The target is a VWA domain-containing protein from Streptomyces.

Target sequence: MDAAVVVDIQGGFVPNVVLESVRFAVPLAESEFGGLAAGIWFCAGRPIRIPLPEPAGLDAWVDDWLDRGSPTARLRGVKRDNGLQRLKESGKIRSGQPFRLSPTLESVLDASANLRDHTVVFVVLTEEPEDGAEFMATMKRAARYPVFWVFIGAEASVERSARLGVVDTLGREPGDPENFVIVKVNGWPAVTRWSVSRKVRRAVRRWRSRTPLG

Starting minibinder sequence: MLFYLFGEEYVIIVDENGNLKRVVPIKDLDALFDEDDDEEPQQAGELNVRGITFYVMYKPSEVSYEEAKEIFRKIRELMDKIIDEFLKELEKQ

Structure prediction before any mutation:
Amino acid sequence: MDAAVVVDIQGGFVPNVVLESVRFAVPLAESEFGGLAAGIWFCAGRPIRIPLPEPAGLDAWVDDWLDRGSPTARLRGVKRDNGLQRLKESGKIRSGQPFRLSPTLESVLDASANLRDHTVVFVVLTEEPEDGAEFMATMKRAARYPVFWVFIGAEASVERSARLGVVDTLGREPGDPENFVIVKVNGWPAVTRWSVSRKVRRAVRRWRSRTPLG
Amino acid sequence: MLFYLFGEEYVIIVDENGNLKRVVPIKDLDALFDEDDDEEPQQAGELNVRGITFYVMYKPSEVSYEEAKEIFRKIRELMDKIIDEFLKELEKQ
């Protein structure tokens, strides 16, 4: 089986709870779901596929692509020369664009179709998408693919849960496909890493047993 | 009734009276929870003791929510003793 990770980086900003969500999802995809052959994607108004980390190279990869440097360096205005910053400088990431999730999910579906295997897709979000109708259409089409969605709603404030809008409405009608799970986190203490990993592994196993490839 | 006190590296397992039953590294914890079972541990509460955060979890098949909240208050009062017993248990390993 294969996996993908989609990261919400609207406006070119990656809060720490999103970084830690990636640090959770990437090792889980590699150890439990066969690796990241379906890619890592930035969702930044359009889909942007980025290079994969080397085995045991996740820390270096996060530094190369996402990390904004120490708090002290940021207060001093020190810019990081990382992949995200280079995408901003090249104009591939632009501010003021509506948050659209569907185009990236469609690209992941196309990538997964070429693999001809079960695919688990982690989608790390901090806010609701603005393309709700297109998102729902994508999810209906995705039900014909051997794809399982893990929506991670990440919110740094311990007093709130992420509100994901249309994503939170999935599976409310009888007969709707059970090809997803939604998890909401405020951080990644060991209890959360263990419980979310267990929940995802169990949900994927049940879904995979019901979802033949042929 | 068992309660699972999650730190960052270990789970301290106690009964409803705060008696230490087992210390388990989190990496080995899956052996205590059946993968085929739909039961998910629920959180009774969160504690900060000696600068360390512990999450107090329980199995809803074994403990009701109301019982869990009452026992959480007992565990909170006993946490210094529980930590001392936990550290003593680690020294044996």

All structures and outcomes here are computed rather than measured, with each statement about binding resting on how a predicted interface is scored.

## Round 1: Ser64Pro

Ser64Pro leaves predicted affinity essentially unchanged. Neither serine nor the more rigid proline makes steady contact with the target from this binder loop. Elsewhere, the salt bridge from binder Glu8 to target Arg193 disappears without an evident net cost. The starting design remains the parent sequence.

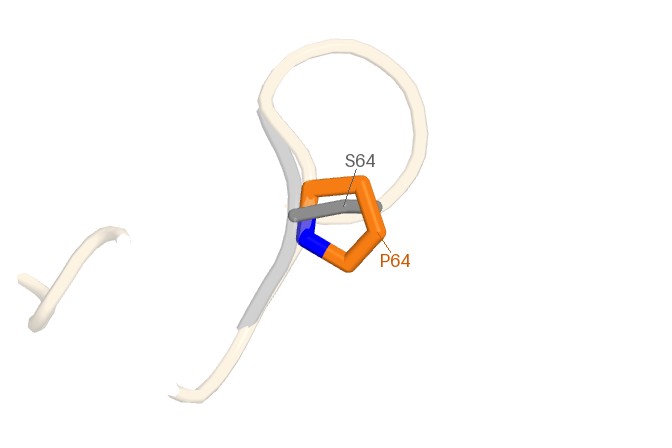
Ser64Pro, with the old side chain in gray and the new one in orange; target residues, blue in the close-ups, are too distant to be drawn here. The close-ups each come from a single predicted structure, whose polar contacts are dashed; the discussion ignores those that don't recur across predictions.

## Round 2: Phe6Asn

With Phe6Asn, predicted affinity decreases. Phe6, on the binder's first strand, rests against Val191 and Trp194 in a helical part of the target. The variant cannot be placed on the target with confidence, so its contacts are unknown. A small polar amide is probably a poor substitute for an aromatic ring on this nonpolar surface, and Phe6 stays.

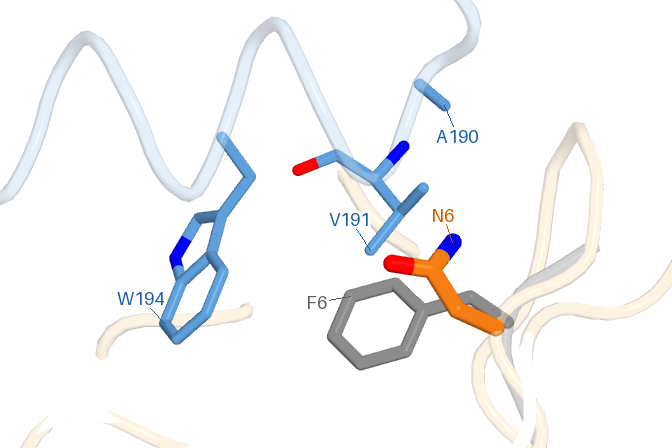
Phe6Asn laid onto the earlier design's pose, beside target Ala190, Val191 and Trp194.

## Round 3: Leu29Gln

Leu29Gln is predicted to diminish binding sharply. Leu29 lies in the binder's first helix and presses against target Trp194. Again, the variant yields no reliable pose. Glutamine is close to leucine in size, so polarity is the likelier problem: an amide is costly to bury against an indole ring without hydrogen-bond partners. The mutation is dropped.

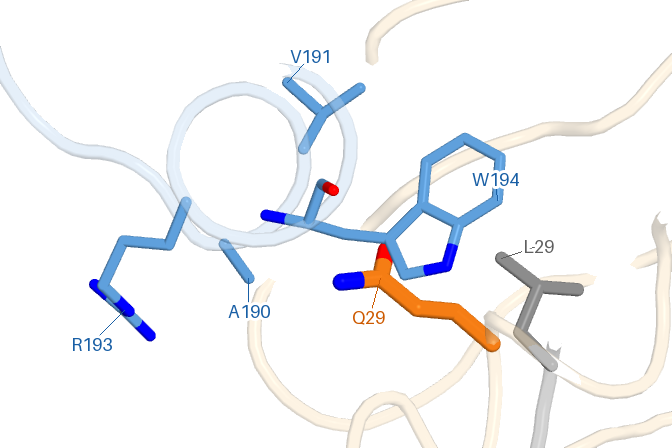
Leu29Gln superimposed on the earlier design's pose, with target Ala190, Val191, Arg193 and Trp194.

## Round 4: Met57Arg

Met57Arg makes little difference to predicted affinity. Met57, on the binder's fifth strand, lies against target Val191. Arginine preserves that contact, plausibly through the hydrocarbon part of its side chain, and adds a hydrogen bond to target Ser195. The cost of taking a charged group out of water may offset the new bond. The parent sequence keeps methionine.

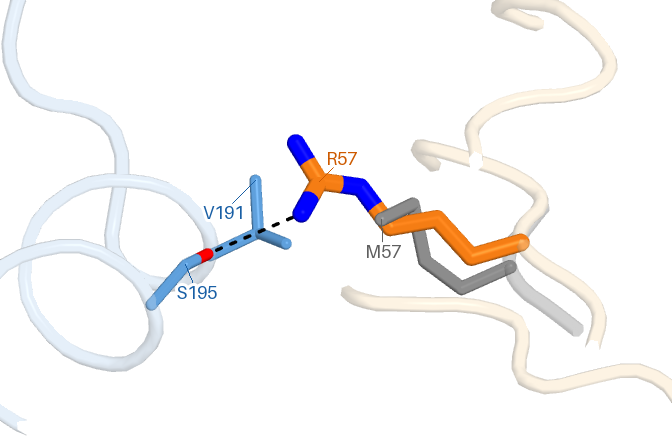
Met57Arg with target Val191 and Ser195.

## Round 5: Met57Asn

Predicted affinity also holds steady with Met57Asn. The shorter asparagine only grazes target Val191, where methionine makes fuller contact. Since long, short, charged and neutral side chains all fare similarly, binder position 57 appears to contribute little, even though it touches the target. Met57 is retained.

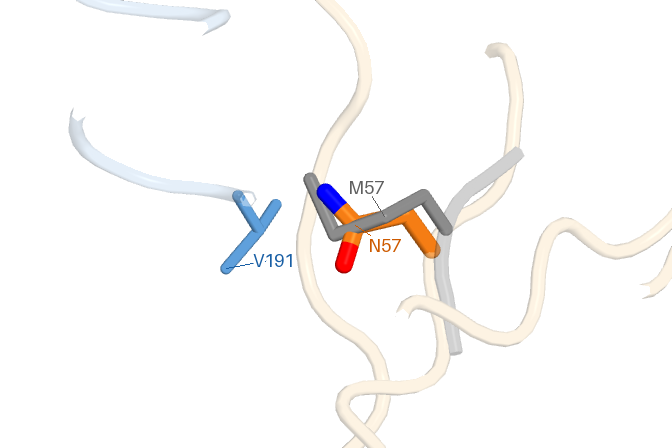
Met57Asn next to target Val191.

## Round 6: Glu39Leu

Glu39Leu is computed to be neutral. Glu39 belongs to the binder's acidic loop and forms a backbone hydrogen bond to target Arg198. Leucine has no steady target contact, and the salt bridge between binder Asp38 and target Arg202 is lost too. The loop's other acidic residues may suffice to complement this positively charged surface. The parent sequence is unchanged.

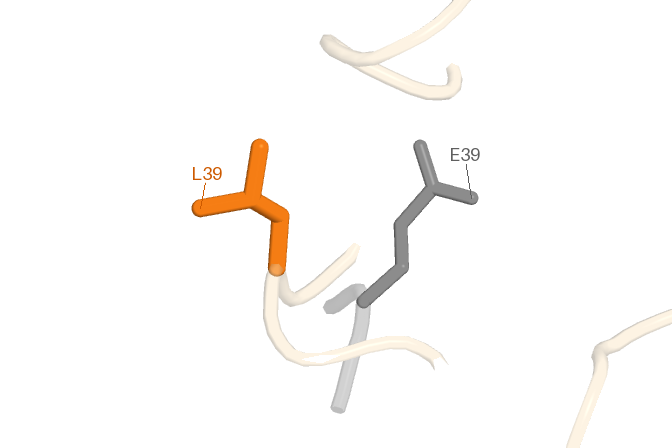
Glu39Leu, with no target residue close enough to draw.

## Round 7: Tyr55Phe

Tyr55Phe neither raises nor lowers predicted affinity appreciably. From the binder's fifth strand, both rings sit against target Pro189, a loop residue, and Val191. The mutation removes only the hydroxyl, which suggests that the ring supplies whatever this position contributes. Tyr55 stays.

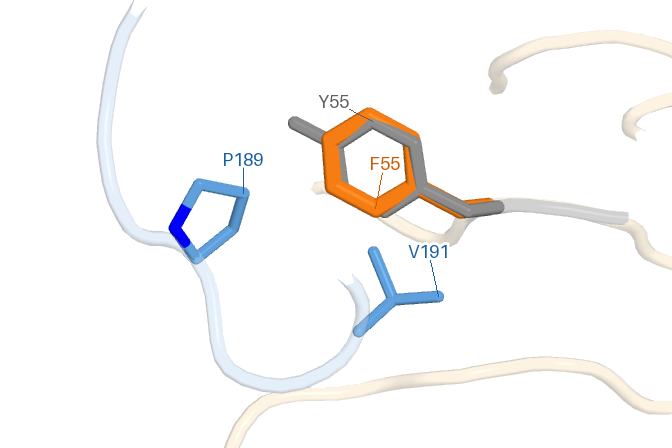
Tyr55Phe against target Pro189 and Val191.

## Round 8: Lys59Leu

Lys59Leu is predicted to boost binding. Position 59 lies in a binder loop, and neither side chain touches the target consistently, so the contacts do not explain the gain. Leucine might pack better within the binder, or removing a positive charge might suit the arginine-rich site, but both ideas are conjecture. This variant becomes the parent sequence.

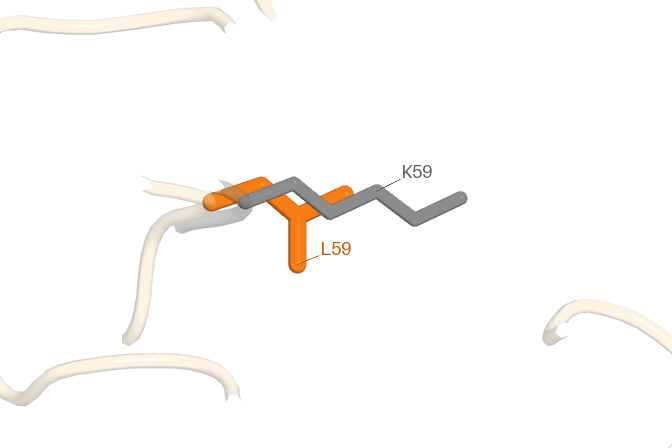
Lys59Leu, too far from the target for any of its residues to appear.

## Round 9: Ile83Phe

Predicted affinity increases with Ile83Phe. This position in the binder's second helix has no steady target contact before or after. Binder Glu40 even loses the salt bridges to target Arg198 and Arg202 that it makes in the parent sequence. The contacts therefore leave the gain unexplained, though the larger ring could alter the binder's internal packing. Phe83 is carried forward with Leu59.

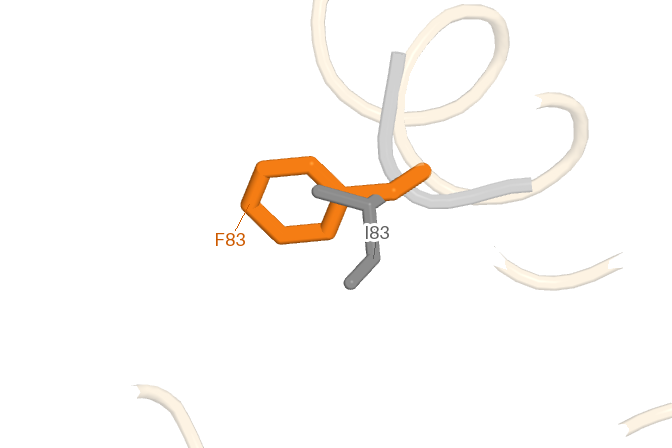
Ile83Phe, with no target residue in drawing range.

## Round 10: Asp36Leu

Asp36Leu is computed to be strongly unfavorable. Asp36, in the binder's acidic loop, only brushes target Arg202. Leucine makes no steady contact, and neighboring binder Glu35 loses its backbone hydrogen bond to Arg202.

The penalty is larger than such light contact would suggest. Aspartate may help shape the loop or attract the target's arginines from a distance. Because leucine is tolerated at position 39, loss of charge alone seems an incomplete explanation. Asp36 is kept.

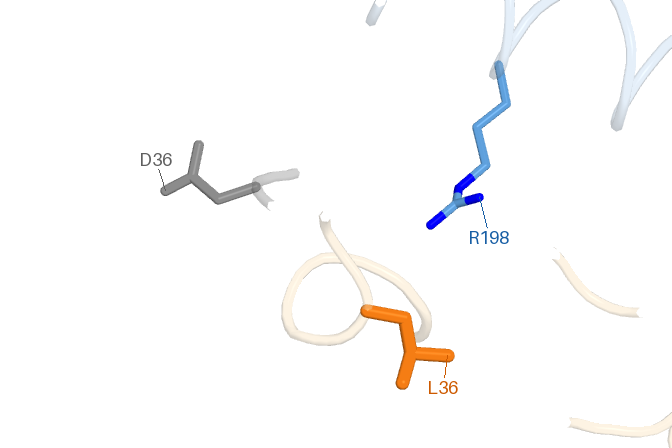
Asp36Leu near target Arg198, with the old binder laid onto the new pose.

## Round 11: Pro41Leu

Pro41Leu increases predicted affinity. Binder Pro41 follows the run of acidic residues and contacts target Trp194, as does the leucine that replaces it. With the partner unchanged, the gain may come from fit: a longer, branched side chain can cover more of the indole, and removing proline frees the loop backbone to adjust. Leu41 joins Leu59 and Phe83 in the parent sequence.

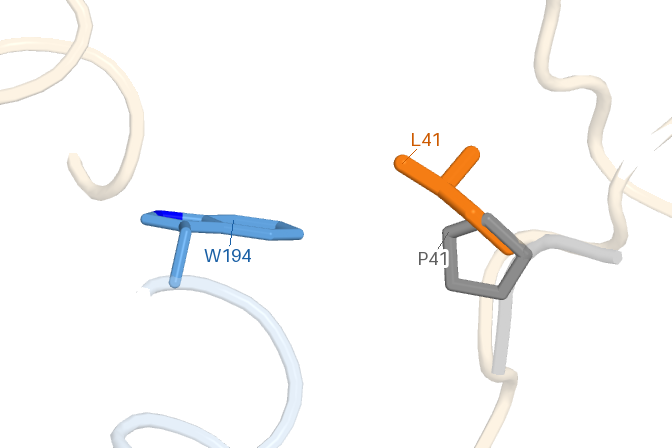
Pro41Leu against target Trp194.

## Round 12: Leu78Asn

Leu78Asn has no clear effect on predicted binding. Neither residue makes steady target contact from the binder's second helix. Asparagine is more polar and generally less suited to helices, but that does not show in this outcome, which says little about the binder's own stability. The mutation is not kept.

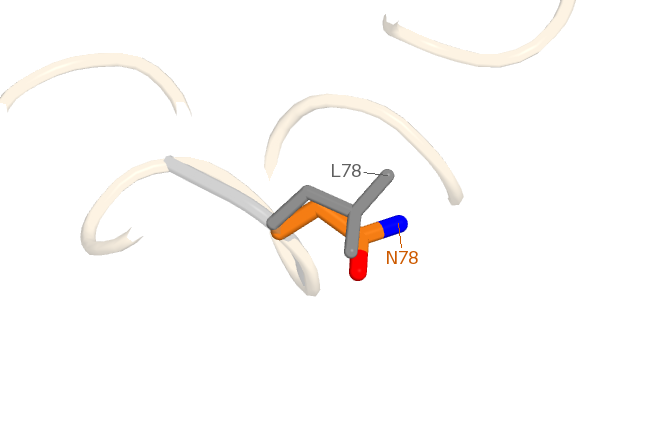
Leu78Asn, with no target residue near enough to show.

## Round 13: Phe72Tyr

For Phe72Tyr, predicted affinity stays about level. This position is also in the binder's second helix, with no lasting target contact for either ring. The added hydroxyl finds no partner across the interface, and the parent sequence retains Phe72.

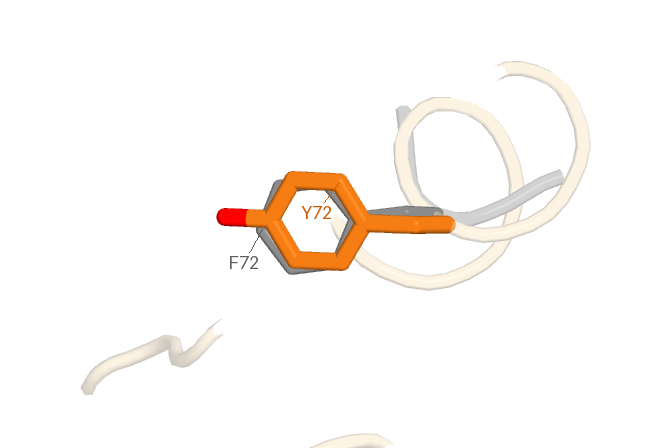
Phe72Tyr, drawn without target residues because none is close.

## Round 14: Tyr10His

The computed effect of Tyr10His is negligible. On the binder's second strand, neither tyrosine nor the smaller histidine engages the target steadily. Exchanging one polar aromatic ring for another seems to be tolerated here, and Tyr10 remains.

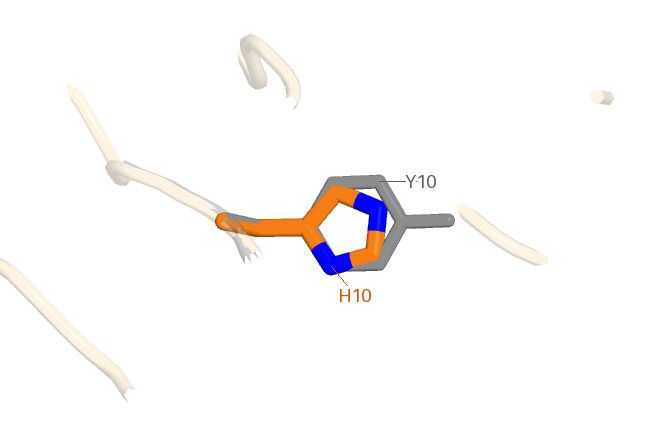
Tyr10His, with no target residue nearby to display.

## Round 15: Ile52Glu

With Ile52Glu, predicted affinity decreases steeply. Neither side chain makes steady target contact from the binder's fifth strand, yet binder Ile26, in the first helix, loses its contact with target Trp194. The effect thus appears indirect. Isoleucine suits strands and nonpolar packing, and a charged replacement may disturb the structure that holds Ile26 in place. The mutation is rejected.

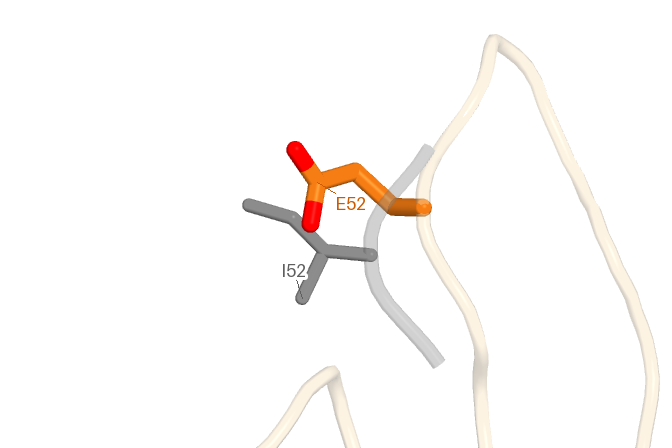
Ile52Glu, with all target residues beyond drawing range.

## Round 16: Ser64Pro

Ser64Pro, now made in the parent sequence carrying Leu41, Leu59 and Phe83, is again computed to be neutral. The loop position still has no steady target contact. Binder Asp36 gains a backbone hydrogen bond to target Arg206, while binder Glu35 loses one to target Arg205, suggesting that the acidic loop can trade partners at little cost. Ser64 stays.

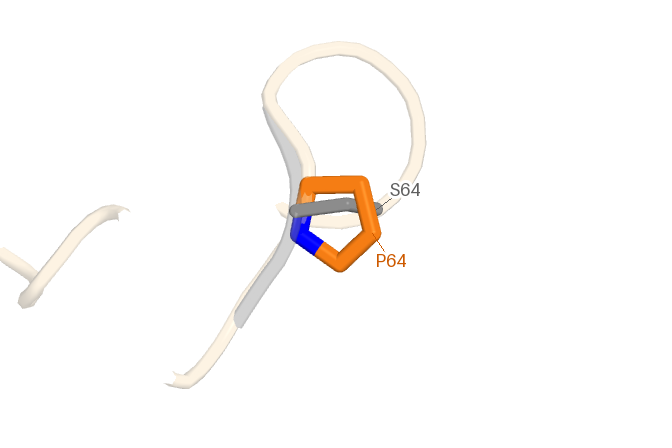
Ser64Pro in the updated parent sequence, with no target residue close enough to draw.

## Round 17: Glu35Arg

Glu35Arg leaves predicted binding about where it was. Binder Glu35 makes backbone hydrogen bonds to target Arg202 and Arg205, plus a salt bridge with Arg205. Arginine keeps only the backbone bond to Arg202. Tolerance of a charge reversal suggests that the salt bridge is worth little, perhaps because it is exposed to water. The parent sequence keeps Glu35.

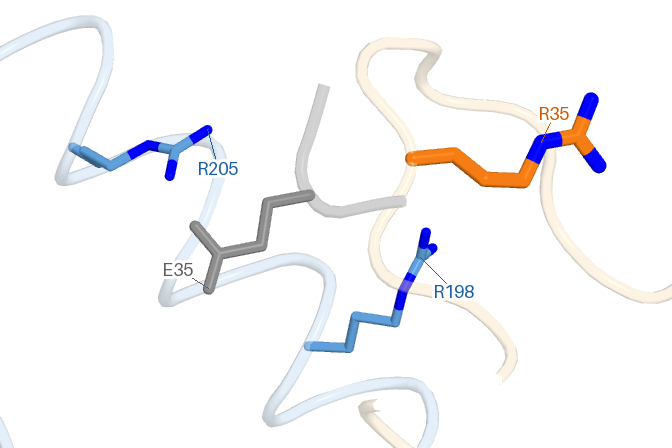
Glu35Arg with target Arg198 and Arg205.

## The resulting design

The best design overall is Pro41Leu/Lys59Leu/Ile83Phe, reached in round 11. Its predicted affinity is far higher than that of the starting design, and its interface is modelled with confidence.

Final sequence: MLFYLFGEEYVIIVDENGNLKRVVPIKDLDALFDEDDDEELQQAGELNVRGITFYVMYLPSEVSYEEAKEIFRKIRELMDKIFDEFLKELEKQ

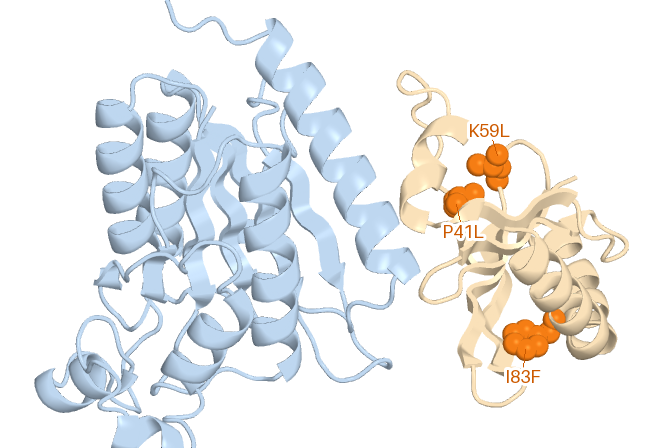
The whole final complex, with the target in pale blue, the binder in pale orange and the side chains that differ from the start as orange spheres.

## What this target wants from a binder

The predictions favor nonpolar side chains gathered around target Trp194 and Val191. Binder Phe6 contacts both, while Ile26, Leu29, Phe33 and Leu41 also lie against Trp194. Leucine is preferred to proline at 41, and the polar amides tried at 6 and 29 are best avoided. Tyrosine or phenylalanine serves at 55 against target Pro189 and Val191, whereas 57 is permissive.

Acidic residues complement the target's surrounding positive charges in the final model. Binder Glu8 pairs with target Arg193 and hydrogen bonds to the Ala190 backbone, while binder Asp30 pairs with target Arg201 and hydrogen bonds to Trp194; neither position was mutated. The binder loop from Asp34 to Glu40 meets target Arg198, Lys199, Arg202 and Arg205 through backbone hydrogen bonds and salt bridges. Several of these bonds appear dispensable, and positions 35 and 39 tolerate the changes tried, but aspartate is strongly favored over leucine at 36.

Away from direct contact, the predictions favor leucine at binder position 59 and phenylalanine at 83, for reasons the interface does not reveal. They also favor keeping isoleucine at 52, where glutamate is computed to be very costly.